Student: The target is the phage gp6-like head-tail connector protein from Hyphomicrobiales.

Target sequence: MTMPVTVAEAKMHLRVEDDLEDAYITGLIETATDYVESVGVASATPVAPAVRHAVLLLVAHFYENRSAAGEQPSNAIAFGVNALLAPHREATL

Starting minibinder: SPAALALARALLAELRRIVNTYRDLIDEGDPEDQGISKAALLENLNNMLVQLEETRVEMEKEAGSDDILARVERLKADIEELISRLQ

The predicted pose of the binder on its target:
């Protein structure tokens, strides 16, 4: 599907100015998006600002902790992200 | 111990990321207009203050922790400011 955040947006958030890591950053956006969907939040564009911030927070976390890329976020990051995502979870009827 | 210092630094970096994200979000407008629960933000901010106090106590026991202790105090101050802005 479409990504909730572009590579350009992520690079601005990370303060990365060159294109050397574009493929890597794309993979991080995909990982962050997968996490968001795994906790019950749709990632279809356009996303709510809270969802965009949650994705960017996760991307920055994984970017700084590259050996952890593709893993679950730390408990602290998960709780921080959950505060942003909880209102956007799909309702169960 | 070097392991304890490393764990504390990792936690502080994570908390700094969360604080910066929440500040940007609050600077953009009323969180509730953006579909974000003020109560949820306040709860997490208060939990982070508890975590920071626990870190401070642990690091007071460690040699070489002065920079970590300074970062704890700066994070606490920033969190308290955000809490005040949300109330």
């Amino acid at each position: 599907m479409t990504m909730p955040v572009t590579v350009a947006e992520a690079k601005m958030h990370l303060r990365v100015e060159d294109d050397l890591e574009d493929a890597y950053i794309t993979g991080l956006i995909e990982t962050a998006t997968d996490y968001v969907e795994s906790v019950g939040v749709a990632s279809a564009t356009p996303v709510a600002p809270a969802v965009r911030h949650a994705v960017l927070l996760l991307v920055a976390h994984f970017y700084e902790n590259r050996s952890a890329a593709g893993e679950q976020p730390s408990n602290a990051i998960a709780f921080g992200v959950n505060a942003l995502l909880a209102p956007h979870r799909e309702a169960t009827l | 111990s070097p392991a304890a210092l490393a764990l504390a630094r990792a936690l502080l970096a994570e908390l700094r990321r969360i604080v910066n994200t929440y500040r940007d979000l609050i600077d953009e407008g009323d969180p509730e207009d953006q579909g974000i629960s003020k109560a949820a933000l306040l709860e997490n901010l208060n939990n982070m203050l508890v975590q920071l106090e626990e870190t401070r106590v642990e690091m007071e026991k460690e040699a070489g922790s002065d920079d970590i202790l300074a970062r704890v105090e700066r994070l606490k101050a920033d969190i308290e400011e955000l809490i005040s802005r949300l109330q």

All structures and binding outcomes here are computed estimates, untested by experiment.

As a first step, would Y22->L make the binder better?

Tutor: Probably not; predicted binding is far worse. Y22, on the binder's first helix, lies against target G80 and L84 and hydrogen-bonds to the G80 backbone. With leucine, no reliable binding arrangement emerges. The ring, the hydroxyl or both may be needed.

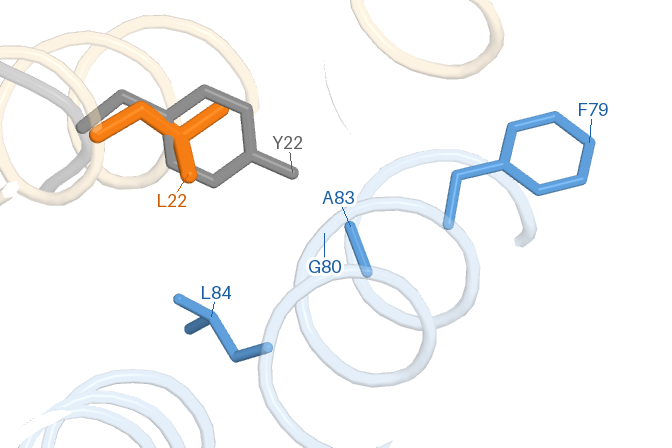
Y22->L near target G80 and L84, with the old side chain gray, the new one orange and target residues blue. Throughout, dashed lines are the polar contacts of just the one model drawn; only those that persist from model to model count as bonds in the text.

Student: Does L25->G improve binding, or is it a liability?

Tutor: It's a severe liability in the predictions. Binder L25, on the same helix, rests on target H53 and L84, while the glycine variant cannot be placed with confidence. Glycine removes the side chain and tends to destabilize helices; either could explain this.

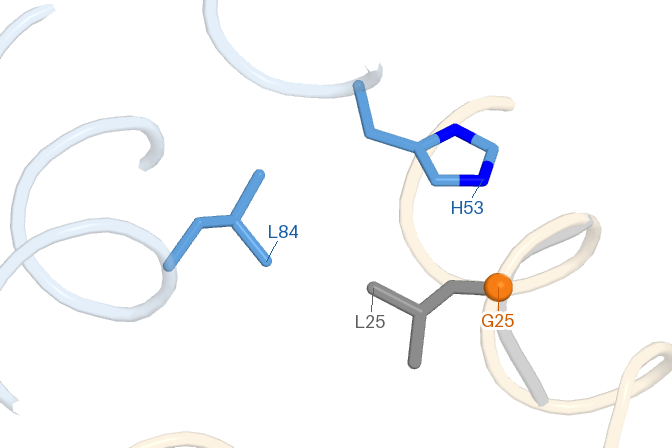
L25->G, overlaid on the earlier design's pose, beside target H53 and L84.

Student: Would you expect I18->T to help this binder engage the target?

Tutor: No, it is expected to hinder engagement greatly. From the first helix, binder I18 nestles against target L57, I77 and G80. Threonine leaves the binding mode uncertain, probably because a smaller, polar side chain suits this greasy patch poorly.

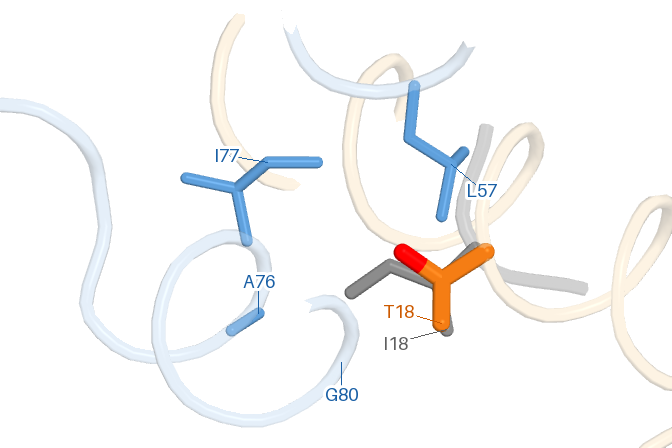
I18->T among target L57, A76, I77 and G80.

Student: How should R17->M rank against the incumbent, our best design so far?

Tutor: Level with it in predicted binding, so we keep the starting design. Binder R17, in the first helix, touches target A60 and forms a salt bridge with E64. Methionine loses the bridge but touches both residues and adds target H61. The extra packing may offset the lost charge pair.

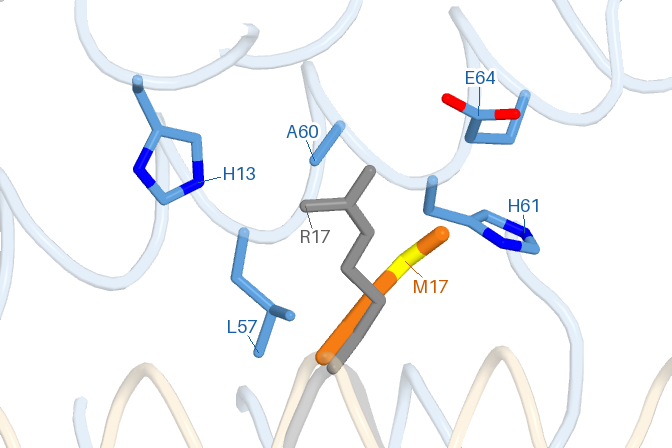
R17->M beside target A60, H61 and E64.

Student: Does the E14->Y variant hold the target more tightly?

Tutor: Seemingly not; its modelled grip loosens sharply. Binder E14, a turn earlier, contacts target H61 and I77 and hydrogen-bonds to S74. Tyrosine yields no dependable complex, perhaps because its ring is too bulky here.

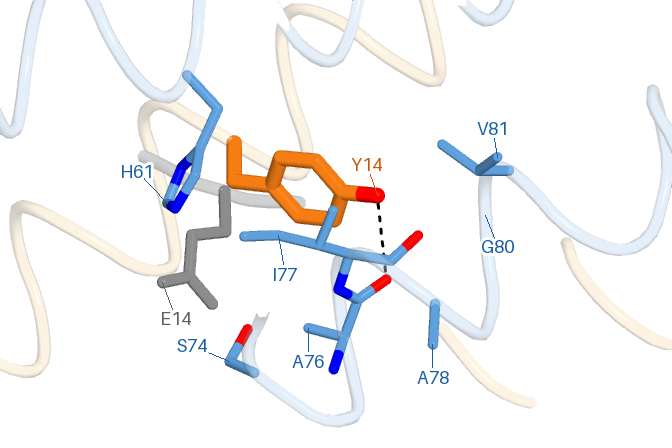
E14->Y near target H61, S74 and I77.

Student: Is the binder worse than the incumbent after R17->L?

Tutor: No, it is predicted to bind better, and becomes the incumbent. Leucine gives up the salt bridge but still meets target A60 and E64, adding H61 and I77. Methionine does not pack against I77, so leucine's branched shape may fit this surface better. Binder loop residue Q34 also gains contact with target P49.

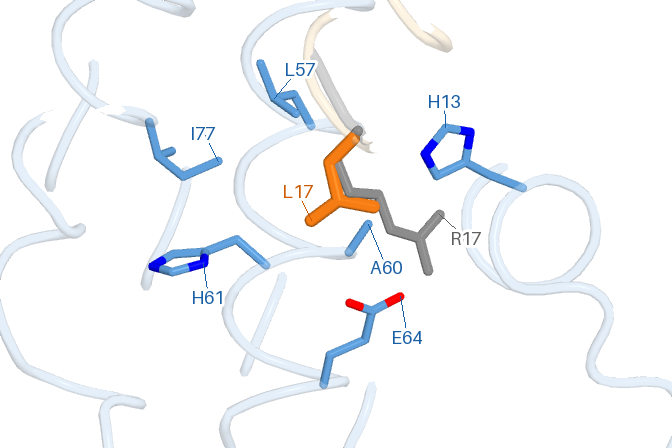
R17->L among target A60, H61, E64 and I77.

Student: Would adding E14->D make the binder better?

Tutor: Probably, yes; predicted binding improves, and the swap carries forward. In the incumbent, binder E14 hydrogen-bonds to target S74 and touches I77. Aspartate keeps both and adds a hydrogen bond to target H61, suggesting that the shorter chain positions its carboxylate better. Elsewhere, binder I18 and A40 gain packing against target L57 and A83, respectively, while binder N44 loses a hydrogen bond to the target's F79 backbone.

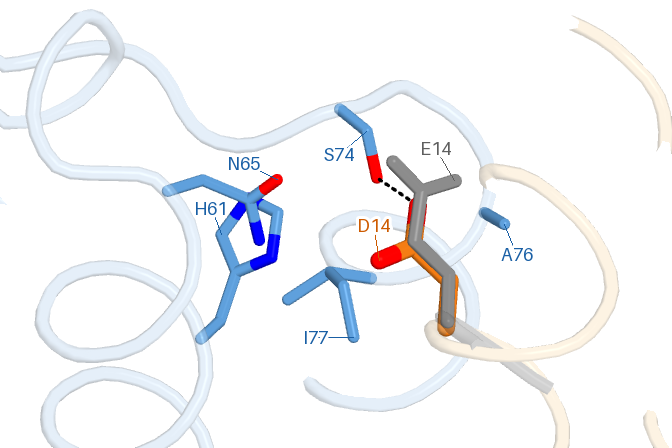
E14->D beside target H61, S74 and I77.

Student: Does D14->M improve binding, or is it a liability?

Tutor: It's a major predicted liability. Methionine cannot reproduce aspartate's hydrogen bonds to target H61 and S74, which may be why the binder finds no convincing position.

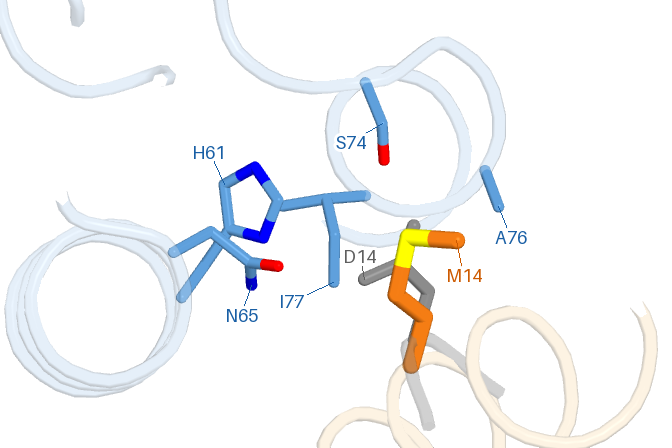
D14->M near target H61, S74 and I77.

Student: Would you expect D14->H to help engagement?

Tutor: No, computed engagement is far poorer, with no trustworthy complex to inspect. Histidine can form hydrogen bonds, but its larger, mostly neutral ring probably cannot meet target H61 and S74 as aspartate does.

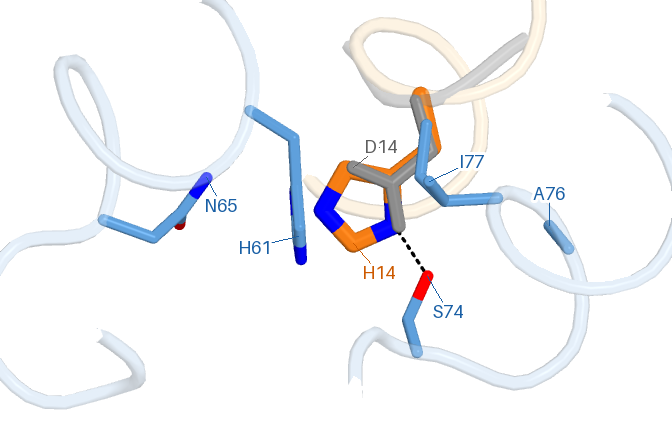
D14->H near target H61, S74 and I77.

Student: How should D14->Y rank against the incumbent?

Tutor: Far below it in predicted binding, so D14 stays. Tyrosine again leaves the binder's placement unresolved. Together, the swaps here suggest that the site at target H61 and S74 prefers a short acidic side chain.

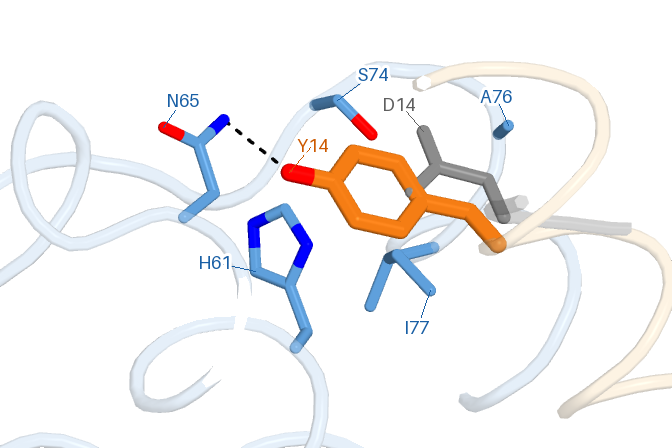
D14->Y near target H61, S74 and I77.

Student: Does the L25->V variant hold on more tightly?

Tutor: Seemingly yes; its modelled grip improves, making it the incumbent. By this step, binder L25 packs only against target H53, and valine does the same, so the contacts don't explain the gain. Given the glycine result, a compact hydrophobic side chain may be what fits.

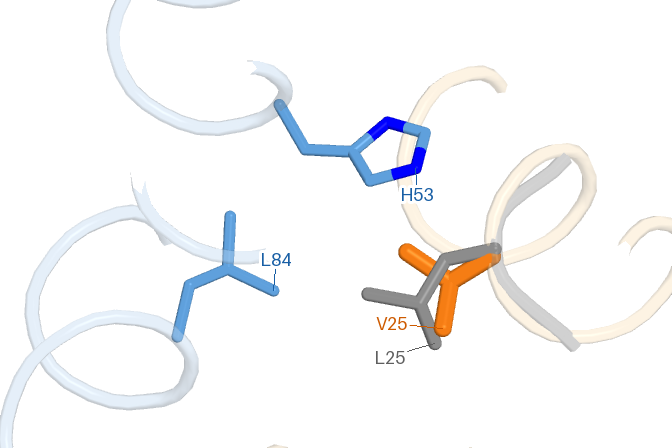
L25->V beside target H53 and L84.

Student: Is the binder worse after E28->Q?

Tutor: No, predicted binding is about the same, and the incumbent stays. Binder E28, late in the first helix, hydrogen-bonds to target H53, whereas glutamine only grazes R52 and H53. Binder Q34 picks up a hydrogen bond to that histidine, possibly compensating.

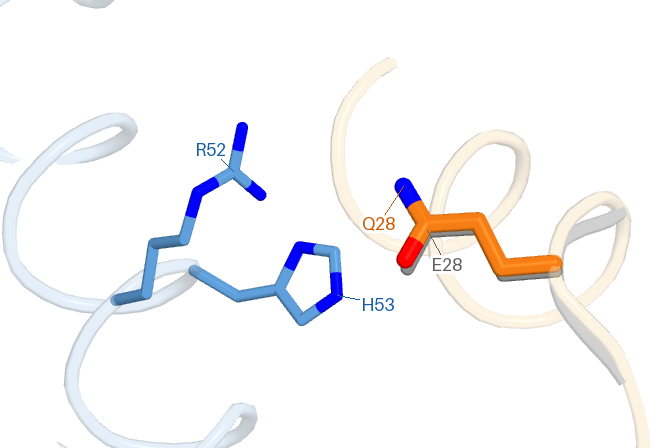
E28->Q beside target R52 and H53.

Student: Would L17->E make the binder better?

Tutor: Probably not; it looks worse in the predictions. Leucine's packing against target A60, H61, E64 and I77 gives way to glancing contact with L57, A60 and I77. A carboxylate likely suits this largely nonpolar patch poorly, and target E64 may repel it.

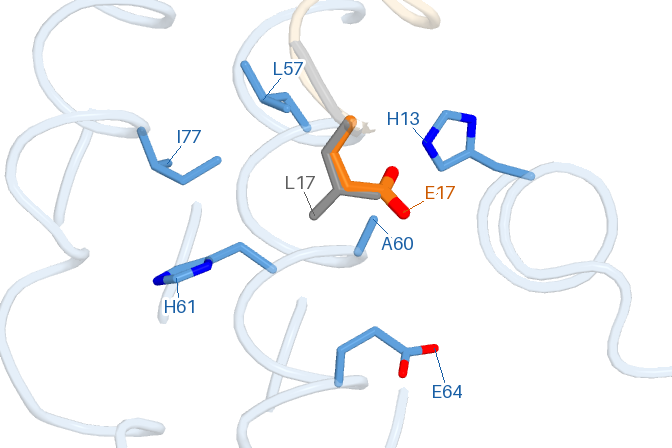
L17->E among target L57, A60, H61, E64 and I77.

Student: Does V57->A improve binding, or is it a liability?

Tutor: Neither; it's predicted to be neutral and isn't kept. Binder position 57, on the second helix, makes no consistent target contact with either side chain, which probably explains the indifference.

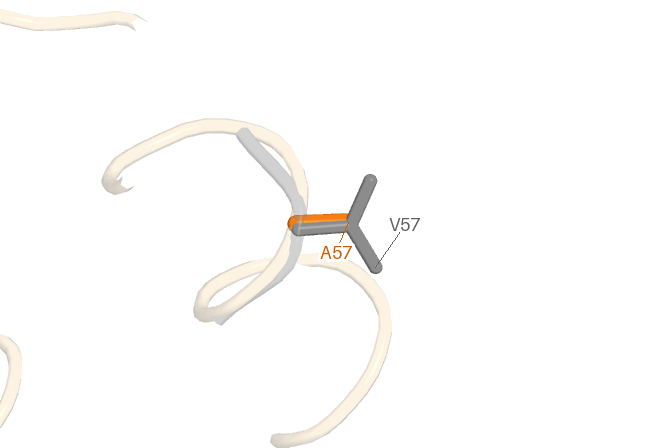
V57->A on the binder, with no target residue close enough to draw.

Student: Would you expect L11->F to help engagement?

Tutor: No, modelled engagement seems unaffected, so L11 stays. This first-helix leucine just brushes target A76, while phenylalanine settles against it. Binder N44 gains packing and a backbone hydrogen bond with target F79, but binder I18 loses contact with target A76. These changes may cancel out.

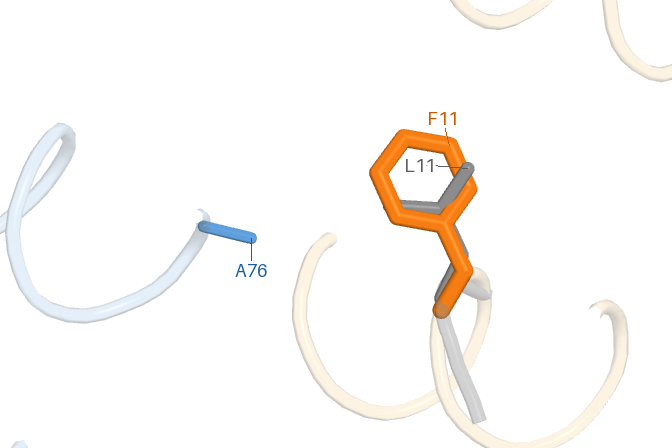
L11->F beside target A76.

Student: How should N44->V rank against the incumbent?

Tutor: Level in predicted binding, so it isn't adopted. On the second helix, binder N44 skims target F79, G80 and A83. Valine sits more firmly on F79 and G80, and binder N47 also reaches F79, but binder I18 again loses target A76. The added packing seems to bring no net benefit.

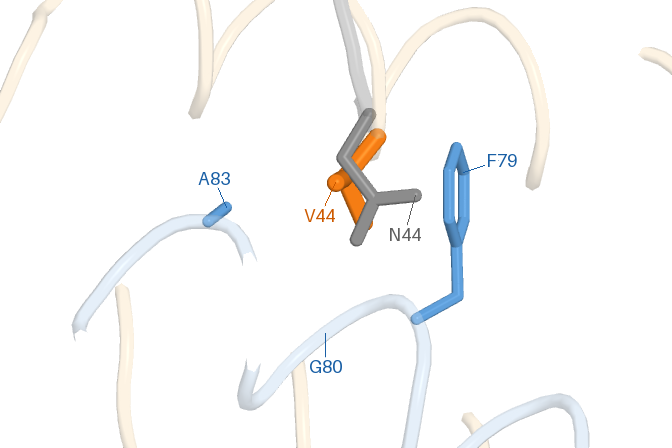
N44->V near target F79, G80 and A83.

Student: Does the A13->S variant hold on more tightly?

Tutor: Seemingly not; its computed grip stays similar, and the incumbent stands. At this first-helix position, alanine and serine both make only faint contact with target E64, so the hydroxyl appears to add little.

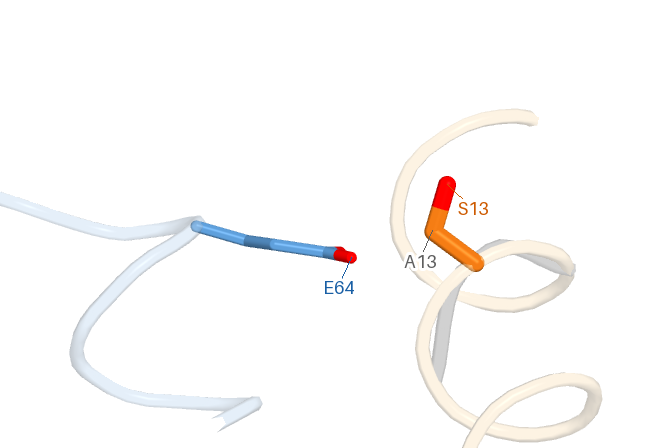
A13->S beside target E64.

Student: Which design ranks best overall?

Tutor: The one carrying R17->L, E14->D and L25->V. It is predicted to bind far better than the start, with a confidently modelled interface.

Its sequence: SPAALALARALLADLRLIVNTYRDVIDEGDPEDQGISKAALLENLNNMLVQLEETRVEMEKEAGSDDILARVERLKADIEELISRLQ

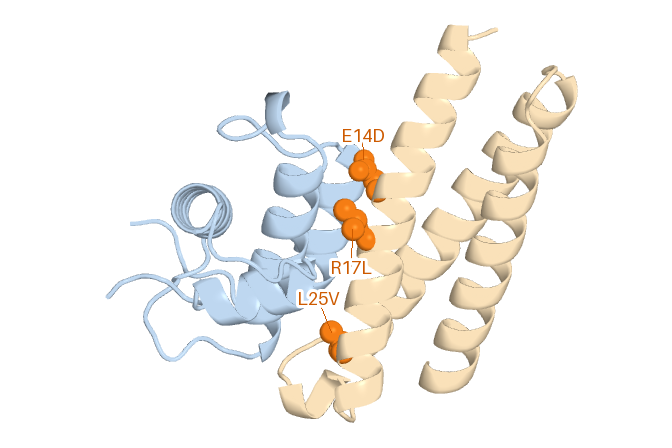
The whole final complex, with the target pale blue, the binder pale orange and side chains that differ from the start as orange spheres.

Student: What does this target want from a binder?

Tutor: The predictions favor a first helix that combines hydrophobic packing with well-placed hydrogen bonds. That means a short acid at binder position 14 for target H61 and S74, leucine at 17 for the patch around target A60 and I77, and isoleucine at 18 against target L57, A76, I77 and G80. They also favor tyrosine at 22, reaching target L84 and the G80 backbone, and compact valine at 25 against target H53.

In support, binder T21 and E28 meet target H53, while binder Q34, G35, I36 and A40 meet target P49, H88, L84 and A83, respectively. Of these, only E28 is varied, and it tolerates glutamine.

The predictions argue against large uncharged residues at binder position 14, glutamate at 17, threonine at 18, leucine at 22 and glycine at 25. The swaps tried at 11, 13, 44 and 57 make little predicted difference, even where they add contacts.